Researcher: The target is a plasmid stabilization protein from Acetobacteraceae.

Target sequence: MKLQWSAKALSDLHDLTREFESPRTAARIIQRLVAVPDVLAEFPRMGVALADFAPREVRRFIVDDYEIRYELTDAVLIVTDIFHTRQDRETFH

Starting minibinder sequence: MSEEERRIAKAIDVFLRYFRGVSEEELLTLIEDMREKASNPKAMVRLFKLVLVAAAESKEELREALEVIEMVKKRGAFKELVDLIEAKVRQ

Computed backbone of the complex, before any changes:
């Protein structure tokens, strides 16, 4: 599946780089977040479907307290948002 | 069961923890995608690392699960691992 990044998602990544306490920690987290969509493009439905967006197929994948939100079309996976979750990761699902 | 079988079963449990609340039908769709790519060890390792990092509840749990994935990779046994995951989902 072809991978695209929305302008919003790129802006979200940029904003996240300014929120970490150290450049080394920021680099590690950002590298992981950027690597996730490459895996999603091979396994498009591994993220949890967000039914409220139907009939649009919007899904989320959560890693390290960050939500990566993406939309699927027939040929394209579009990363739409990346943001920090405010909830304890143990309380959701 | 053997120690190895117990370690593999635990890694599968950690993997499936991420999909808690997901319907069996949706999960079986993912499993078919995994089966299609089971002969591609790089893609499978990237998938398992991503999910296990998200699902593990401790660094020790993550380390143990990743060791299982490395063992499966070395044996070229991802198809067998996918079969075990499907069996667990269908229980």
């Amino acid at each position: 599946m072809k991978l695209q990044w929305s302008a919003k998602a790129l802006s979200d990544l940029h904003d996240l780089t300014r929120e970490f306490e150290s450049p080394r920690t920021a680099a590690r987290i950002i590298q992981r977040l950027v690597a996730v969509p490459d895996v999603l493009a091979e396994f498009p439905r591994m993220g949890v479907a967000l039914a409220d967006f139907a009939p649009r197929e919007v899904r989320r994948f959560i890693v390290d307290d960050y939500e990566i939100r993406y939309e699927l079309t027939d040929a394209v996976l579009i990363v739409t948002d990346i943001f920090h979750t405010r909830q304890d990761r143990e309380t959701f699902h | 069961m053997s120690e190895e079988e117990r370690r593999i079963a635990k890694a599968i449990d950690v993997f499936l923890r991420y999909f808690r609340g997901v319907s069996e039908e949706e999960l079986l769709t993912l499993i078919e995608d995994m089966r299609e790519k089971a002969s591609n060890p790089k893609a499978m390792v990237r998938l398992f690392k991503l999910v296990l990092v998200a699902a593990a509840e401790s660094k020790e749990e993550l380390r143990e699960a990743l060791e299982v994935i490395e063992m499966v990779k070395k044996r070229g046994a991802f198809k067998e691992l996918v079969d075990l995951i499907e069996a667990k989902v269908r229980q």

Modeller: All the structures here are computed, and each outcome is a prediction drawn from the binding interface, not a measurement.

Researcher: What does M34F+R46F do to the starting binder's affinity for the target?

Modeller: Lowers it, by prediction. Binder M34 originally rests against target F43, while binder R46 meets target V39 and forms a salt bridge with E42. With both mutations, the candidate has no reliable placement, and neither can be blamed alone. The starting design remains the reference, our best so far.

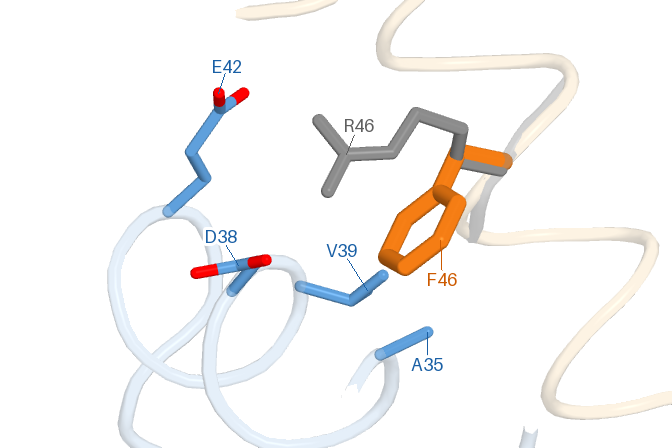
R46F, with the candidate laid onto the earlier pose, shows the old side chain in gray, the new in orange and target A35, D38, V39 and E42 in blue. These views use one predicted model apiece and draw its polar contacts as dashes; the description keeps to bonds found in a majority of the models.

Researcher: Give me a call on L47W: keep, cut, or indifferent?

Modeller: Cut; predicted binding worsens. Binder L47, in helix 3, sits among target V39, F43 and M46. Tryptophan may be too bulky for that hydrophobic patch, though the candidate's binding position is too uncertain to tell.

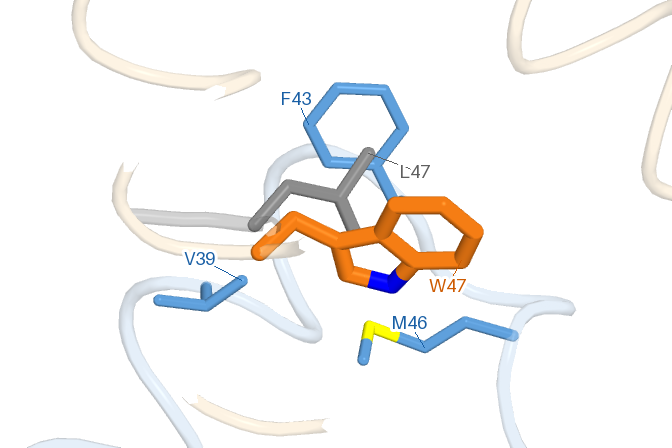
L47W is shown with target V39, F43 and M46.

Researcher: Is L50Y bad news for binding?

Modeller: Neither good nor bad, as modelled. Tyrosine keeps leucine's contacts with target V36, V39 and F61, but not M46. Binder T29 and V51 pick up target R45 and M46 respectively, while binder F19 loses target M46 and binder Y18 loses its hydrogen bond to the target's I62 backbone. These changes may cancel, and L50 stays.

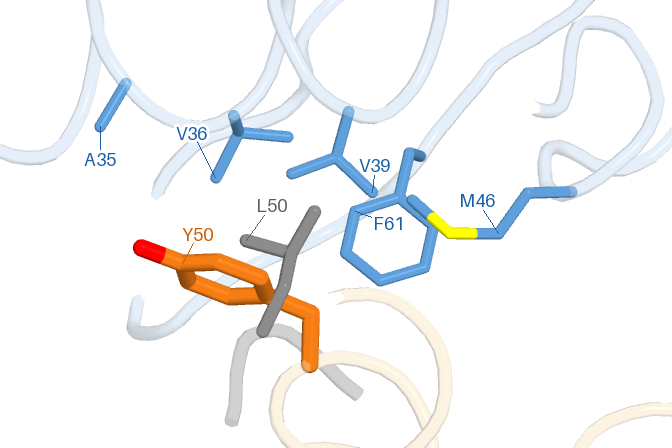
L50Y is shown with target V36, V39, M46 and F61.

Researcher: Does D33Y improve affinity?

Modeller: No, predicted affinity drops. Binder D33, in helix 2, only grazes target F43 and P44, yet with tyrosine the complex becomes uncertain. Such faint contacts don't explain the loss.

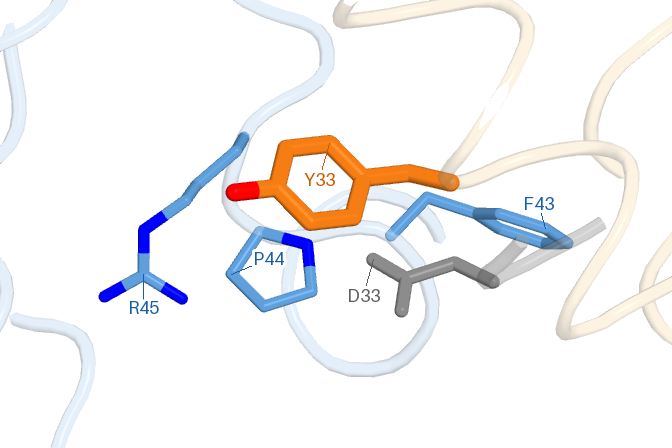
D33Y appears with target F43, P44 and R45.

Researcher: Up, down, or flat: how does D33I affect binding?

Modeller: Down, in the prediction, again without a dependable binding arrangement. Both an aromatic ring and a branched hydrocarbon do worse than aspartate, which suggests a preference for polarity or negative charge here.

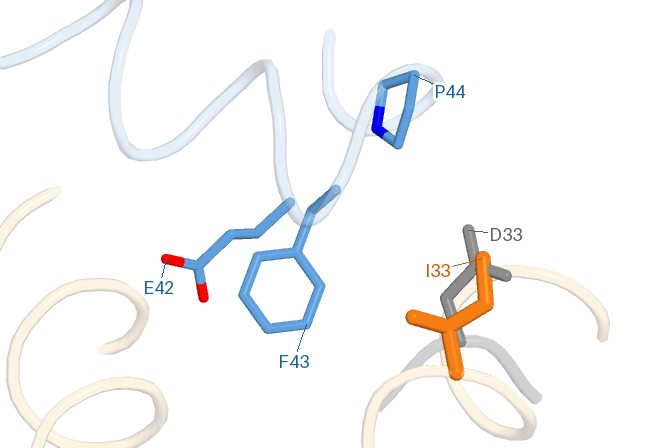
D33I appears with target E42, F43 and P44.

Researcher: What does R20G do to affinity?

Modeller: Nothing meaningful; computed affinity holds steady. Binder R20 lies in a loop and just brushes target F92, and glycine makes no lasting contact. There seems little to lose, and the reference is unchanged.

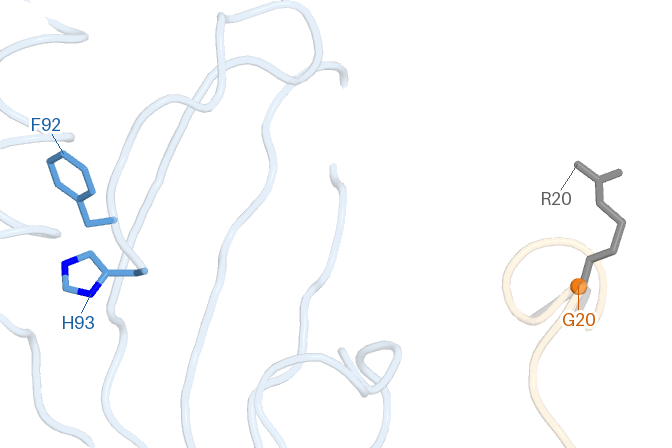
R20G is drawn with target F92 and H93.

Researcher: Keep, cut, or indifferent on A54Q?

Modeller: Keep; predicted binding improves greatly. Binder A54, in helix 3, touches only target V63. Glutamine preserves that contact and hydrogen-bonds to both the backbone and side chain of target D64, so its reach and amide group probably account for the gain.

Elsewhere, binder L30 meets target R45, and binder D33 settles against target F43 and hydrogen-bonds to the R45 backbone. Binder K37 loses its bond to the target's E42 backbone. This candidate becomes the reference.

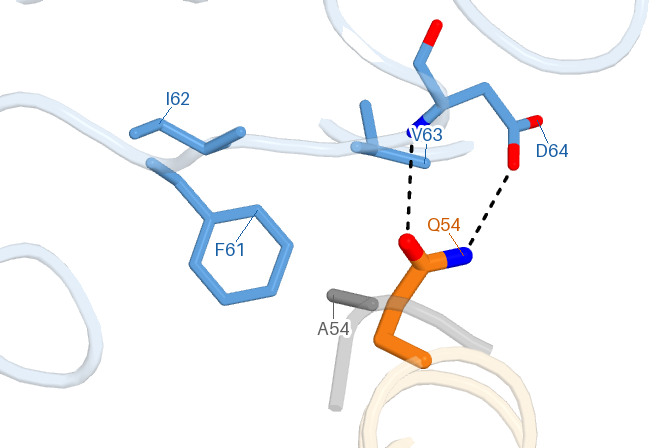
A54Q is shown with target F61, I62, V63 and D64.

Researcher: Is L30Y bad news for binding?

Modeller: Yes, the predicted loss is large. Tyrosine lies against target R45 and M46, just as leucine does, but binder D33 loses its bond to the target's R45 backbone and binder L50 leaves target M46. Gains elsewhere, including the restored bond from binder K37 to target E42, apparently don't compensate. The hydroxyl-bearing ring may sit awkwardly against this target loop.

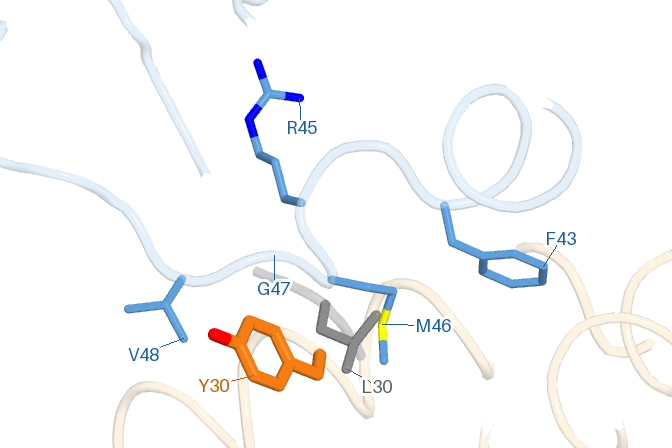
L30Y appears with target F43, R45, M46, G47 and V48.

Researcher: Does E26F improve affinity?

Modeller: No, modelled affinity drops sharply. Binder E26, in helix 2, forms a salt bridge with target R59. Phenylalanine trades that for contact with target M46, G47 and V48, and binder L30, D33 and L50 each lose a contact. Even with a new salt bridge from binder E32 to target R45, leaving target R59 without its partner appears costly.

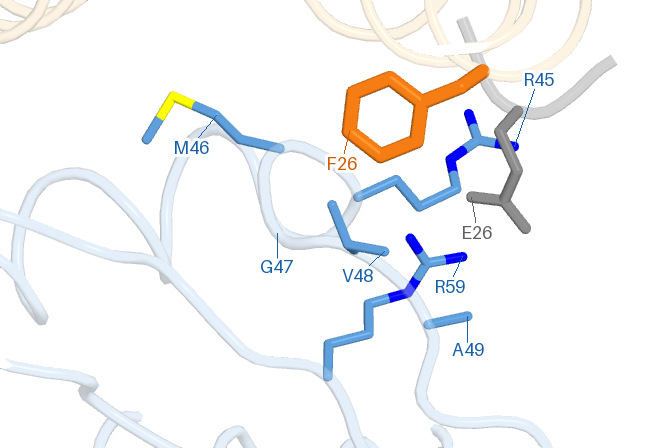
E26F is drawn with target M46, G47, V48 and R59.

Researcher: Up, down, or flat for D33I+V51R?

Modeller: Far down, by prediction. In the reference, binder D33 engages target F43 and the R45 backbone, and binder V51 touches target M46. The candidate cannot be placed with confidence. Isoleucine's side chain cannot hydrogen-bond, and arginine brings charge to a hydrophobic contact. D33I alone hurts the starting design, but V51R's share is unknown.

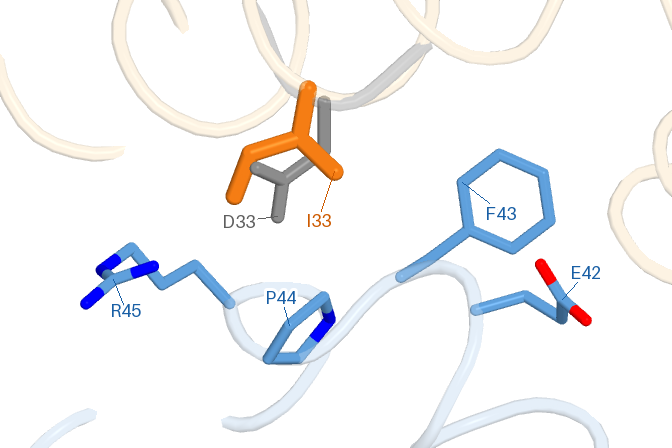
D33I, with the candidate laid onto the earlier pose, is shown with target E42, F43, P44 and R45.

Researcher: What does E26L+R46Q do to affinity?

Modeller: Lowers it substantially, as computed. Leucine gives up the salt bridge to target R59 and finds no steady partner, while glutamine only skims target V39, where arginine makes firmer contact. The result fits a need for an acid near target R59, but either mutation could contribute.

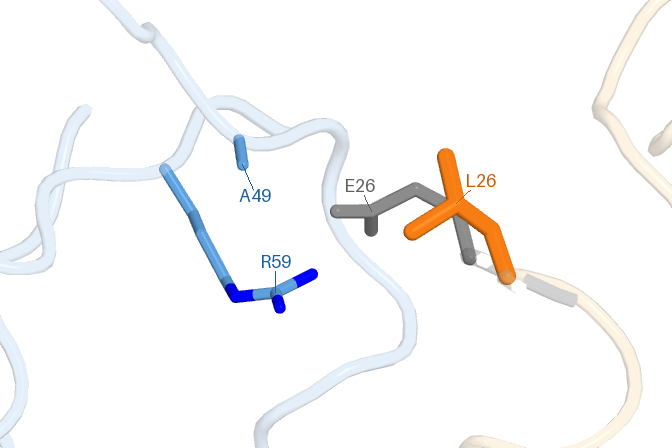
E26L appears with target A49 and R59.

Researcher: Your call on T29E: keep, cut, or indifferent?

Modeller: Keep; binding is expected to improve. Binder T29, in helix 2, leans on target R45. Glutamate retains that contact, adds a backbone hydrogen bond with the same residue and forms a salt bridge with target R59, which binder E26 relinquishes.

Binder E32 also pairs with target R45, and binder D33 gains contact with target P44 and R45. Acids along this helix seem well matched to the two arginines. This is the new reference.

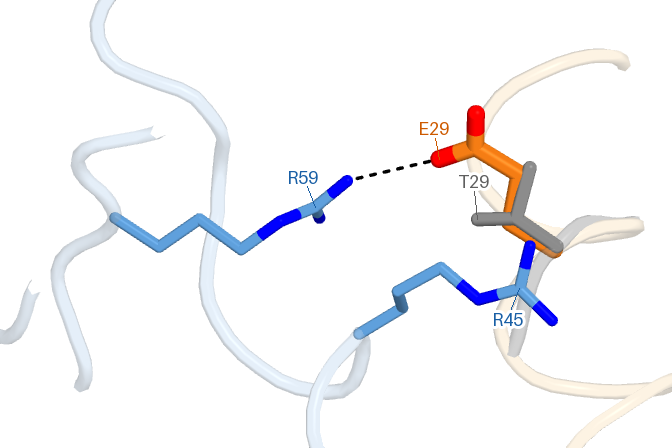
T29E is shown with target R45 and R59.

Researcher: Is D33E bad news for binding?

Modeller: No, the prediction is neutral. Binder D33 now touches target F43, P44 and R45, with a salt bridge to R45 and a hydrogen bond to its backbone. Glutamate reproduces all of this, although binder F19, E32 and K37 each lose an interaction. The carboxylate seems to matter more than its exact reach. D33 stays.

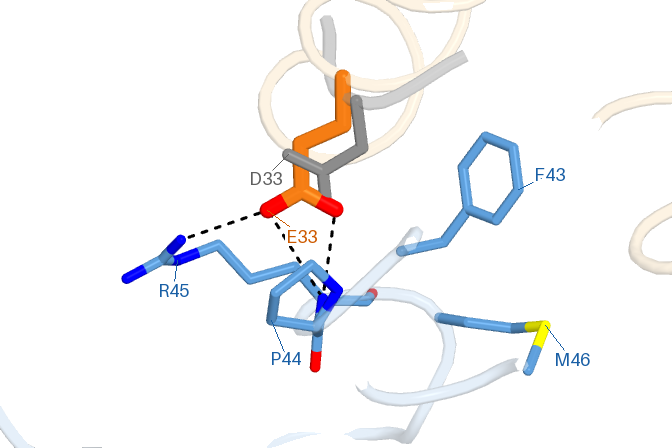
D33E is drawn with target F43, P44, R45 and M46.

Researcher: Does E26Q improve affinity?

Modeller: Yes, predicted affinity improves. With binder E29 now serving target R59, binder E26 merely grazes target A49. Glutamine nestles against that alanine and hydrogen-bonds to its backbone. A neutral amide can donate a hydrogen bond and may also ease repulsion among the binder's nearby acids. E26Q joins the reference.

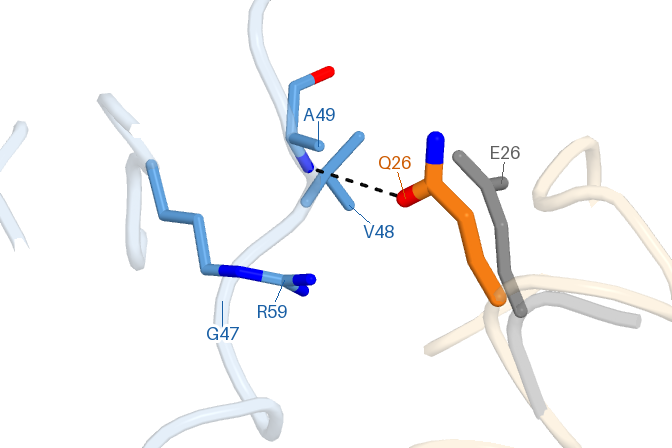
E26Q appears with target G47, V48, A49 and R59.

Researcher: Up, down, or flat for L30F+V53S?

Modeller: Up, as modelled. Binder L30 touches only target M46 in this reference, whereas phenylalanine spans target F43, R45 and M46. Binder V53 hardly reaches target R32, and serine has no steady contact. Binder L47 also regains target V39.

The ring's wider coverage is a plausible cause, but neither mutation is tested alone. The contrast with L30Y could reflect tyrosine's hydroxyl or the other sequence differences. Both mutations enter the reference.

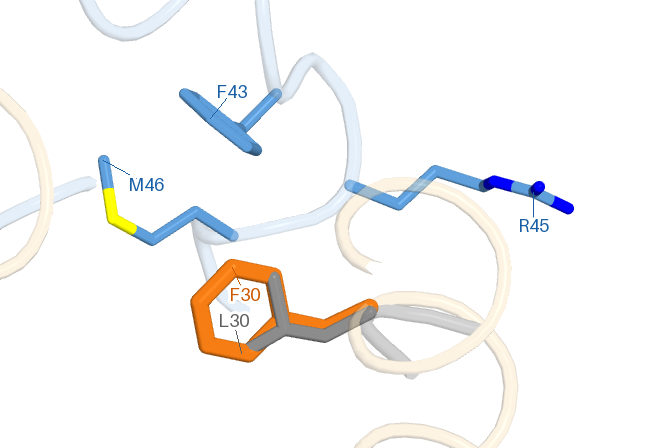
L30F is shown with target F43, R45 and M46.

Researcher: What does R20K do to affinity?

Modeller: Nothing meaningful in the prediction. Neither arginine nor lysine holds on to the target from this binder loop, which agrees with the indifference to glycine. R20 stays.

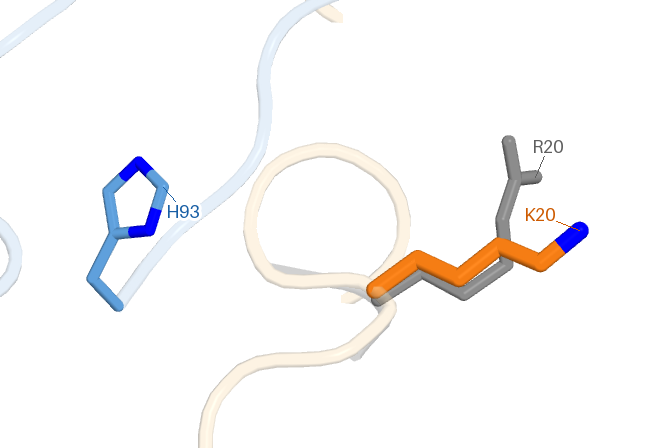
R20K is drawn with target H93.

Researcher: Keep, cut, or indifferent on Q26Y?

Modeller: Cut; computed binding worsens. Tyrosine still rests against target A49 but lacks glutamine's hydrogen bond to its backbone. That suggests the bond supplies something that contact alone cannot.

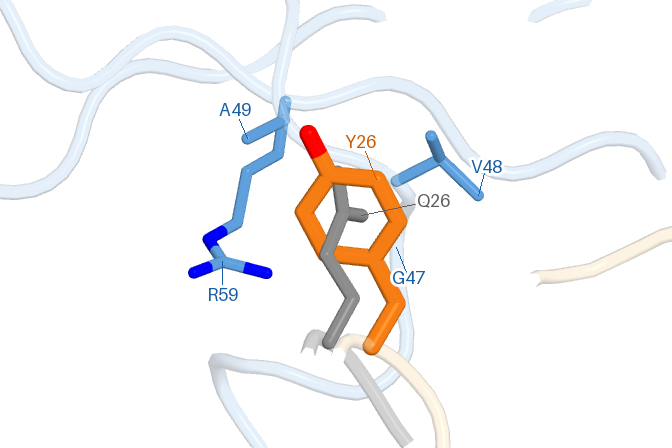
Q26Y appears with target G47, V48, A49 and R59.

Researcher: Is D33P bad news for binding?

Modeller: Yes, predicted binding is far weaker. Aspartate's hydrogen bond and salt bridge to target R45 disappear, along with its contact with P44, leaving proline faintly touching target F43. Binder E32 also loses its salt bridge to target R45. Proline lacks a backbone amide hydrogen, so it may disturb helix 2 as well.

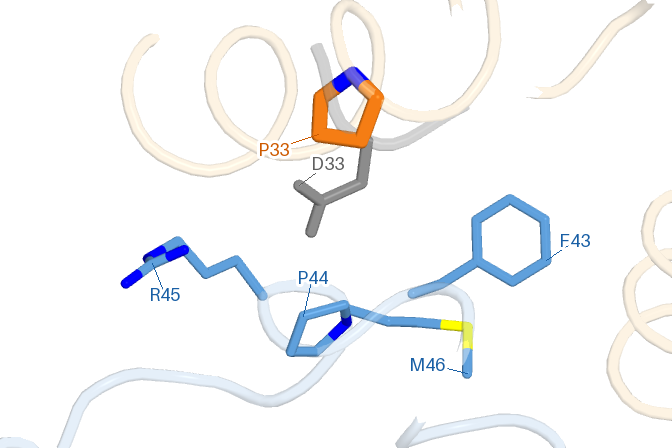
D33P is shown with target F43, P44, R45 and M46.

Researcher: Which candidate is best overall?

Modeller: The one carrying E26Q+T29E+L30F+V53S+A54Q. It is predicted to bind far better than the start, with a confidently modelled interface.

Its sequence: MSEEERRIAKAIDVFLRYFRGVSEEQLLEFIEDMREKASNPKAMVRLFKLVLSQAAESKEELREALEVIEMVKKRGAFKELVDLIEAKVRQ

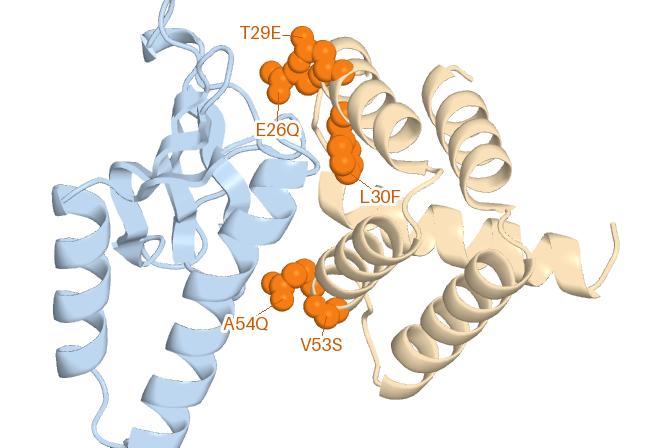
The whole final complex shows the target in pale blue, the binder in pale orange and side chains that differ from the start as orange spheres.

Researcher: What does this target want from a binder?

Modeller: The predictions favor a hydrophobic centre over target V36, V39, F43, M46 and F61, supplied by binder Y18, F19, F30, M34, A43, M44, L47 and L50. Around it, they favor specific polar partners. Glutamines at binder positions 26 and 54 hydrogen-bond to target A49 and D64 respectively, and binder Y18 bonds to the target's I62 backbone. Binder E29 pairs with target R59, acids at binder 32 and 33 with target R45, and binder K37 with target E42. Binder position 20 appears tolerant.

On the binder, they argue against tryptophan at 47, tyrosine at 30, aromatic rings at 26, and tyrosine, isoleucine or proline at 33. Binder R46 is replaced only in double mutants, both worse, so keeping it is the cautious choice. They favor giving up the acid at binder 26 only when another acid already serves target R59.